Tuning a nanobody against endoribonuclease YbeY

The target is endoribonuclease YbeY from the Parcubacteria group: MIGVNNFTRSKVNSVEMKRQILKILKILKITKYHYLDVVFVTPKKISELHKKYLDKSGPTTVISVESGKSFRVGNSSGLGEIYLCPAEIKKSGLPNEYFLIHAILHLVGFDHKTEKQASKMLAKEKEICANIGI

The starting nanobody, numbered sequentially along its chain: QVQLQESGGGLVQAGGSLRLSCAASGTTLNIYGTGWYRQAPGKERELVAGIDINGRTNYADSVKSRFTISRDNAKNTVYLQMNSLKPEDTAVYYCAALILRPDSERYWGQGTQVTVSS

Predicted structure:
């Protein structure tokens, strides 16, 4: 179950983004049912989330929030939430998809705290970008 | 932390060329894009050209076909070749690197002045 919600004035093709997310998850071999929410937010809103989740001030391009450790009663599970700020992303000159891919990889357990981890994550990001045509 | 050093600015006649360099040092892991920005007096800083981690480039319409961004990964250096310079290209040029972690951060160089005389 993939949600894409836009609370900004920026144009977002949610149908295409859902299709891209499903491709990314398939490449990552995530085939069980999952829920993931991708939310486009304003600089004001992402600044609030930035302080709430990372204890940092000011806006940023992306925030990923893992699902809690609670394994819900029943069979549902989720990757978490991804917040994207189109206004901040526009300043970078990079497409939304780069930030989306990066956030998804963090939610599934990739990291970049060491050079070895960073090299593995980078290789996976490049593979995904190539497969979805970005 | 990453540090960026620009070089190559200066005074040039209209129609001339300059090549800017942006050398990155320190921790260069997780650089997902490097861009050149410019700021003329009294104006907002604007993106001029960018190159992403996959080598894909983008340009502002005002510089398309005249400017070329490139990267030498062995030297951790990004270049901006500026051809057919116009007086309206006069600005301080800044290099910036975008680093992605769970959030993003942009690191800026000190800037280099480009002045195009008529």
């Amino acid at each position: 179950m993939i949600g894409v919600n836009n609370f900004t004035r920026s144009k977002v093709n949610s149908v295409e983004m859902k299709r891209q997310i499903l491709k990314i998850l398939k490449i990552l071999k995530i085939t069980k049912y999952h829920y993931l929410d991708v939310v486009f937010v304003t600089p004001k809103k992402i600044s609030e989330l930035h302080k709430k989740y990372l204890d940092k001030s000011g806006p940023t391009t992306v925030i990923s929030v893992e699902s809690g450790k609670s394994f819900r009663v029943g069979n549902s599970s989720g990757l978490g939430e991804i917040y994207l700020c189109p206004a901040e992303i526009k300043k970078s000159g990079l497409p939304n998809e780069y930030f989306l891919i990066h956030a998804i990889l963090h939610l599934v357990g990739f990291d970049h705290k060491t050079e070895k981890q960073a090299s593995k994550m980078l290789a996976k990001e490049k593979e995904i970008c190539a497969n979805i045509g970005i | 932390q990453v540090q960026l050093q620009e070089s190559g600015g200066g005074l040039v006649q209209a129609g001339g060329s300059l090549r800017l360099s942006c050398a990155a040092s320190g921790t260069t892991l997780n650089i997902y894009g490097t861009g050149w920005y410019r700021q003329a007096p009294g104006k907002e800083r604007e993106l001029v050209a960018g190159i992403d981690i996959n080598g894909r480039t983008n340009y502002a319409d005002s510089v398309k076909s005249r400017f070329t961004i490139s990267r030498d990964n062995a030297k951790n250096t990004v270049y901006l070749q500026m051809n057919s310079l116009k007086p309206e290209d006069t600005a301080v040029y800044y290099c910036a690197a975008l680093i992605l972690r769970p959030d993003s951060e942009r690191y800026w160089g000190q800037g280099t002045q480009v002045t195009v005389s008529s």

All structures and effects on binding here are computational predictions, best read as educated guesses rather than measured results.

Problem: What does p.Ser104Asp do in the binder's CDR3?

Solution: It ranks worse than the starting design, which remains the template. Ser104 hydrogen-bonds to the target's Thr60 and Thr61, while the aspartate variant cannot be placed reliably. A charged carboxylate may be a poor substitute for a small hydroxyl that both donates and accepts hydrogen bonds.

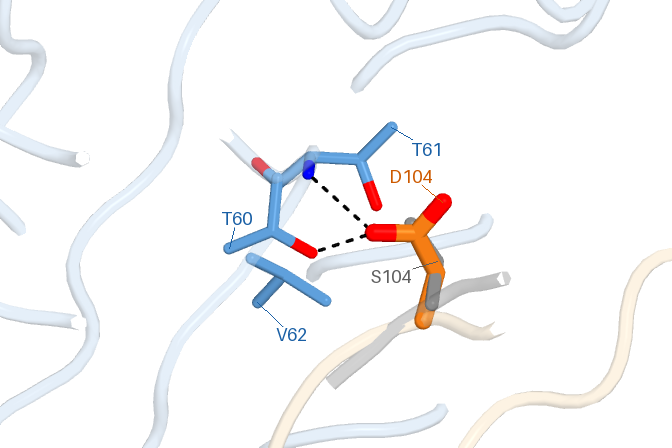
The site of p.Ser104Asp, with the old side chain gray, the new one orange and target residues Thr60, Thr61 and Val62 blue. In every panel, a dashed line is a polar contact in that particular model; the text follows the consensus of the predictions, so the two can differ.

Problem: How does p.Ile53Phe fare in CDR2?

Solution: It outperforms the template by a wide margin in silico and takes its place. Isoleucine touches only the target's Leu122, whereas phenylalanine also reaches Tyr98, Glu125 and Lys126. The broad ring probably fills this helical surface better, outweighing a lost hydrogen bond from binder Asn30 to target His112.

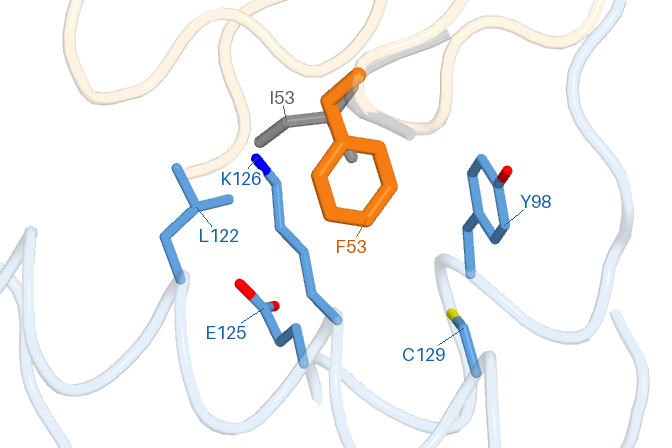
The p.Ile53Phe mutation among target Tyr98, Leu122, Glu125 and Lys126.

Problem: What follows from p.Pro102Asp in CDR3?

Solution: The variant ranks higher and becomes the template. Both residues rest against the target's Leu54, and aspartate also brings its charge near the target's Asp111, normally an unfavorable pairing. The contacts do not explain the gain.

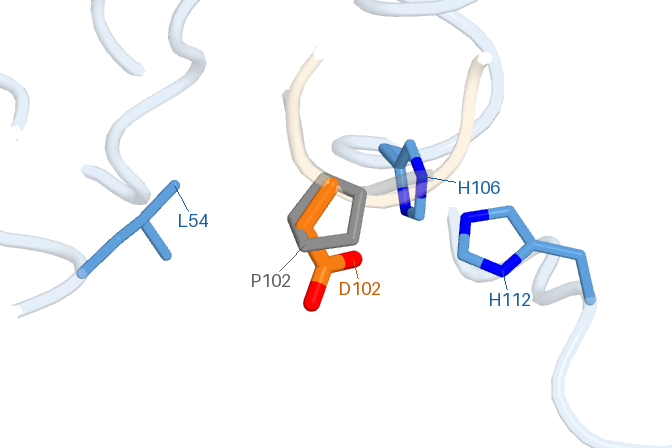
The p.Pro102Asp mutation with target Leu54, His106 and His112.

Problem: What happens when p.Leu29Ala, p.Arg101Gly and p.Asp103Ser come together?

Solution: They rank about level with the template, which stays. In CDR1, position 29 shifts from the target's Glu115 to Ala118. In CDR3, Gly101 gives up arginine's packing on target His112 but keeps the backbone hydrogen bonds to His102, His106 and His112, suggesting that the main chain does the work here. Ser103 still bonds to target His50 but loses the salt bridge with Lys56.

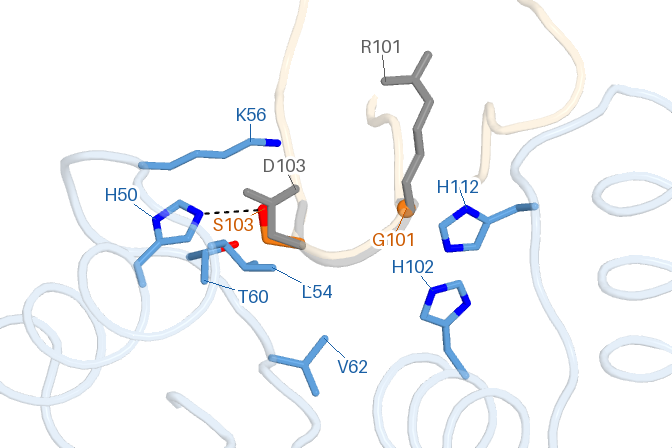
The p.Asp103Ser and p.Arg101Gly mutations near target His50, Lys56, His102 and His112.

Problem: How does the combination of p.Phe53Leu, p.Arg56Met and p.Arg106Glu compare?

Solution: It is far less likely to bind, by the model, and is dropped. No dependable binding arrangement emerges. The combination removes the ring at 53, a CDR2 arginine that grazes target Pro95 and Tyr98, and a CDR3 arginine lying against target Lys91. Losing the ring is a plausible cause, given the earlier gain, but the three effects cannot be separated.

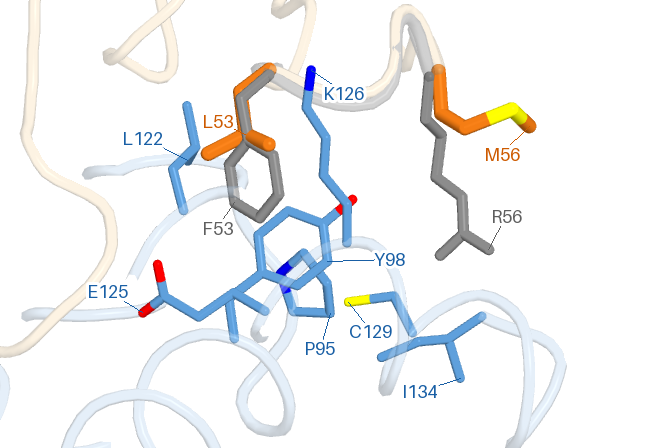
The p.Phe53Leu and p.Arg56Met mutations, laid onto the template's pose, near target Pro95, Tyr98, Leu122 and Lys126.

Problem: What about p.Ser104Thr in CDR3?

Solution: Threonine underperforms in silico, so serine stays. The new residue still bonds to the target's Thr61, but the bonds to Thr60 and to the Thr61 backbone disappear. Other CDR3 contacts go too, including binder Leu98 against target Phe99. Since aspartate also ranks lower, this spot seems to need serine's small size as well as its hydroxyl.

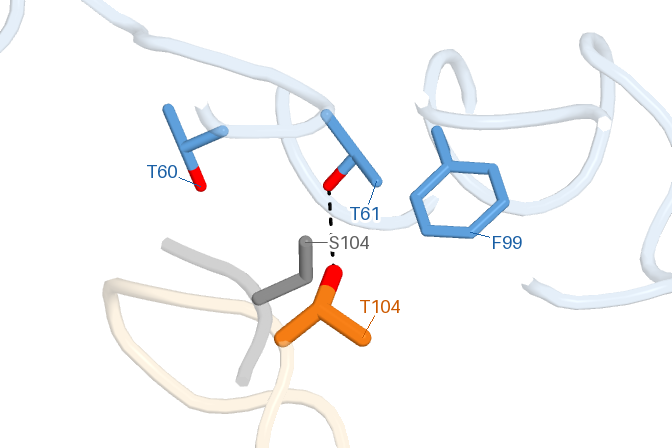
The p.Ser104Thr mutation with target Thr60, Thr61 and Phe99.

Problem: What does p.Leu29Ala do alone in CDR1?

Solution: The ranking hardly moves, and the template is unchanged. Alanine trades leucine's contact with target Glu115 for Ala118 and Ser119, while binder Arg56 gains a hydrogen bond to the backbone of target Gly93. A large hydrophobic side chain appears dispensable at 29.

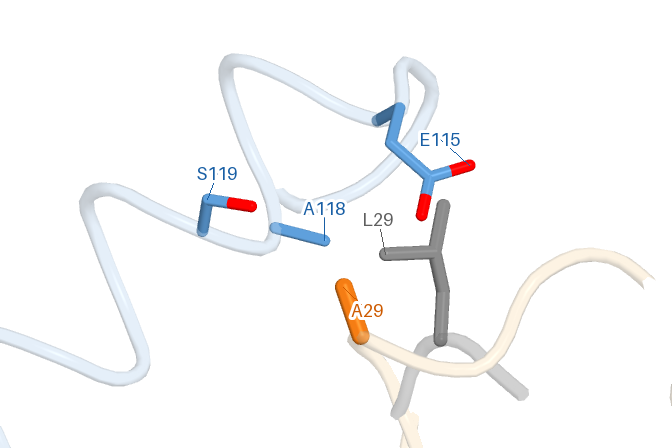
The p.Leu29Ala mutation beside target Glu115, Ala118 and Ser119.

Problem: And p.Asp103Ser alone in CDR3?

Solution: It performs much like the template in silico and is not adopted. Serine loses the salt bridge to target Lys56 and the contact with Leu54, yet still bonds to His50 and touches Thr60. The charge thus looks optional, at least while that hydrogen bond survives.

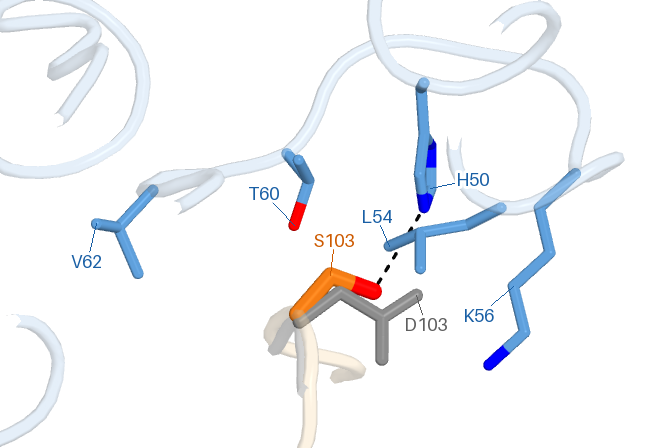
The p.Asp103Ser mutation with target His50, Leu54, Lys56 and Thr60.

Problem: Where do p.Asn30Ile, p.Gly33Ser and p.Glu105Leu leave the design?

Solution: It ranks far lower, and the template holds. The model finds no convincing placement for the variant. In the template's CDR1, Asn30 only brushes target His112 and Ala118, and Gly33 makes no consistent contact, while Glu105 in CDR3 forms a salt bridge with target Lys56. Losing that bridge or crowding the glycine's space could hurt, but no mutation can be singled out.

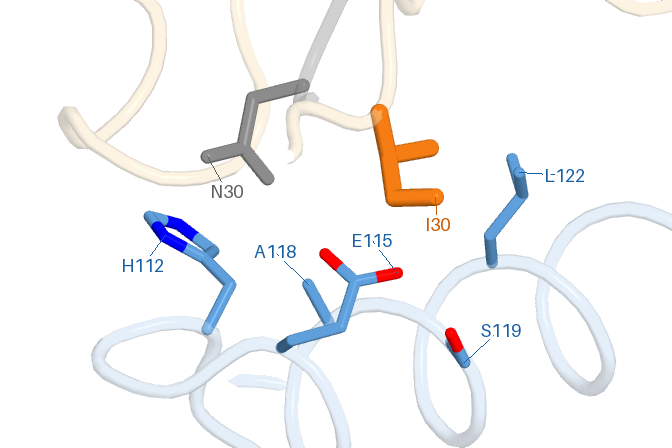
The site of p.Asn30Ile near target His112, Glu115 and Ala118.

Problem: What is the effect of p.Gly33Val, p.Asp52Phe and p.Phe53Val?

Solution: The set underperforms heavily in silico and is discarded, with its position on the target left uncertain. In CDR2, it removes Asp52, which touches target Leu94 and hydrogen-bonds to Tyr98, and shrinks the ring at 53 to a short branched chain. It also adds bulk at Gly33. Any of these could contribute.

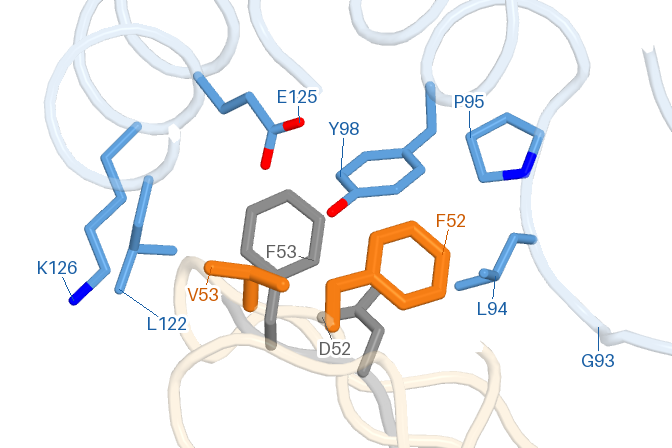
The sites of p.Phe53Val and p.Asp52Phe near target Leu94, Tyr98, Leu122 and Glu125.

Problem: How does p.Asn30Ser fare in CDR1?

Solution: It is about as likely to bind, by the model, and the template stays. Asparagine's faint contacts with target His112 and Ala118 give way to no lasting contact at all, so they probably contribute little.

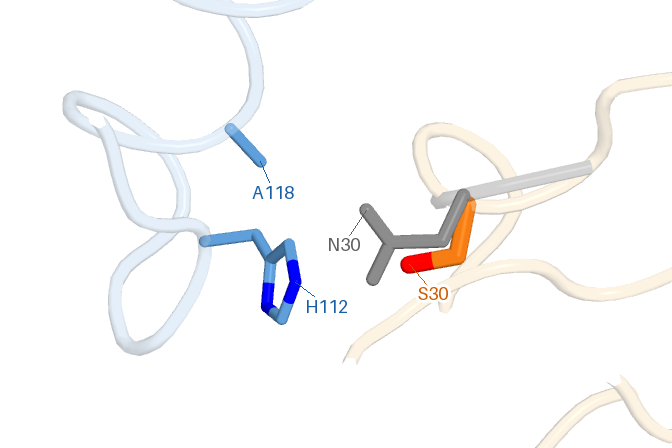
The p.Asn30Ser mutation near target His112 and Ala118.

Problem: What comes of p.Asn54Thr in CDR2?

Solution: The two designs rank about equally, so asparagine remains. Threonine preserves the hydrogen bond to target Tyr98 and adds packing against that ring and Cys129. The position seems to have room for a partly nonpolar side chain, though this one brings no predicted gain.

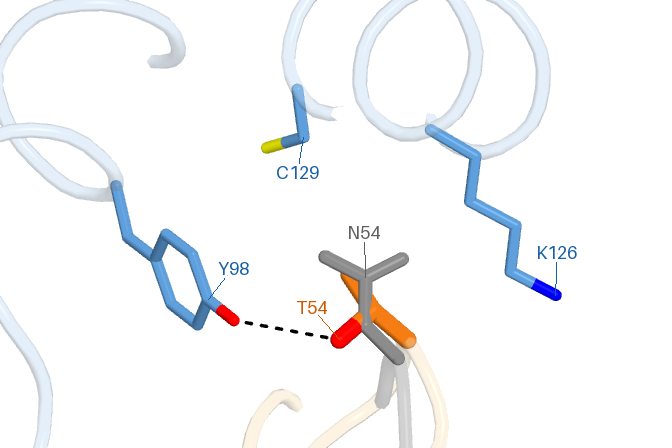
The p.Asn54Thr mutation with target Tyr98, Lys126 and Cys129.

Problem: What does p.Tyr32Phe change in CDR1?

Solution: The variant ranks worse and is set aside. Tyrosine lies against target Leu122 and Glu125 and hydrogen-bonds to the latter. Phenylalanine touches Tyr98, His102 and Glu125, but lacks the hydroxyl for that bond. New packing apparently cannot make up for leaving the target's carboxylate without this partner.

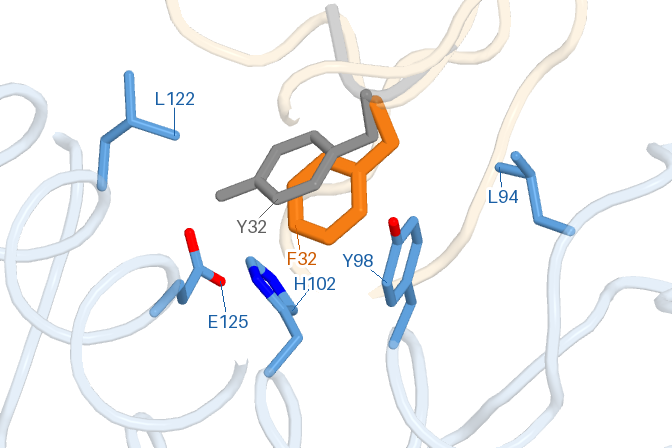
The p.Tyr32Phe mutation among target Tyr98, His102, Leu122 and Glu125.

Problem: How do p.Leu29Ala, p.Asn54Leu and p.Arg106Trp perform together?

Solution: The variant is more likely to bind, by the model, and becomes the template. Binder Leu54 exchanges the hydrogen bond to target Tyr98 for packing against Tyr98, Lys126 and Cys129. Trp106 covers target Ser92 as well as Lys91, and no longer puts a positive charge beside that lysine. Ala29 only skims the target. Binder Arg56 also gains a bond to the backbone of target Ile134, and binder Asp102 no longer sits close to target Asp111. Since p.Leu29Ala alone makes little difference, the gain probably involves 54, 106 or both, but neither mutation is tested singly.

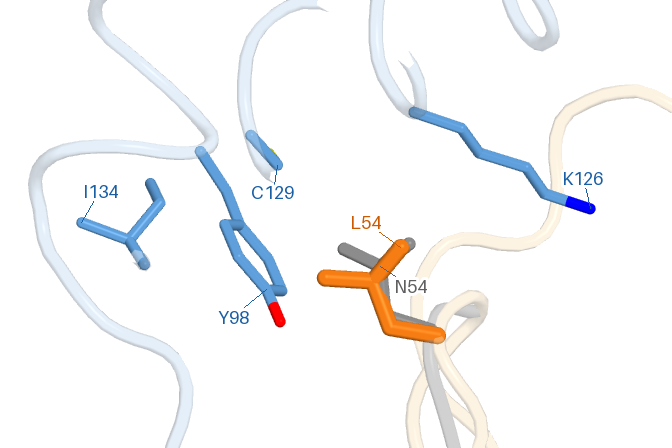
The p.Asn54Leu mutation with target Tyr98, Lys126, Cys129 and Ile134.

Problem: What does p.Asp103Ile do in CDR3?

Solution: It ranks lower than the template and is not kept. Isoleucine touches target His50, Leu54 and Thr60 but can form neither the hydrogen bond to His50 nor the salt bridge to Lys56. Binder Glu105 loses its own bridge to Lys56 too. Because serine is tolerated without a charge, the likelier causes are the missing His50 bond or a bulky branch disturbing the loop.

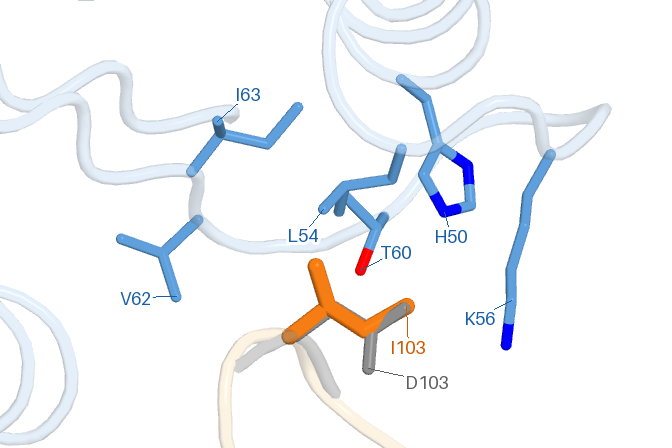
The p.Asp103Ile mutation with target His50, Leu54, Lys56 and Thr60.

The best design overall carries p.Leu29Ala, p.Ile53Phe, p.Asn54Leu, p.Pro102Asp and p.Arg106Trp. It ranks far better than the start and has a confidently predicted interface: QVQLQESGGGLVQAGGSLRLSCAASGTTANIYGTGWYRQAPGKERELVAGIDFLGRTNYADSVKSRFTISRDNAKNTVYLQMNSLKPEDTAVYYCAALILRDDSEWYWGQGTQVTVSS

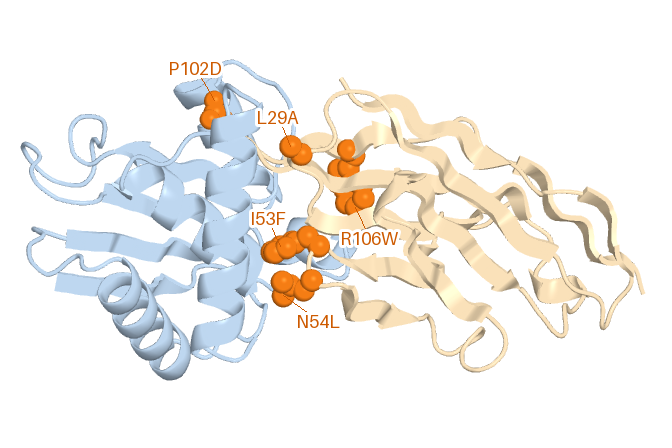
The final complex, with the target pale blue, the binder pale orange and the side chains that differ from the start as orange spheres.

For this target, the predictions most clearly favor an aromatic ring at binder position 53, spread across the target's Tyr98, Leu122, Glu125 and Lys126. Beside it, they favor tyrosine at 32, whose hydroxyl meets target Glu125. Leucine at 54 and tryptophan at 106 extend the packing, though they are supported only jointly.

Along the binder's CDR3, the predictions favor serine at 104 against target Thr60 and Thr61, a small hydrogen-bonding residue at 103 facing target His50, and aspartate over proline at 102, for unclear reasons. The backbone at 101 bonds to three target histidines, while Leu98 and Leu100 rest on target Phe99. Binder positions 29 and 30 tolerate smaller side chains.

The changes to avoid, by the model, are removing the hydroxyl at 32, putting aspartate or threonine at 104, and putting isoleucine at 103. Shrinking Phe53, or replacing Gly33, Asp52 or Glu105, also looks risky, although those mutations appear only in combinations.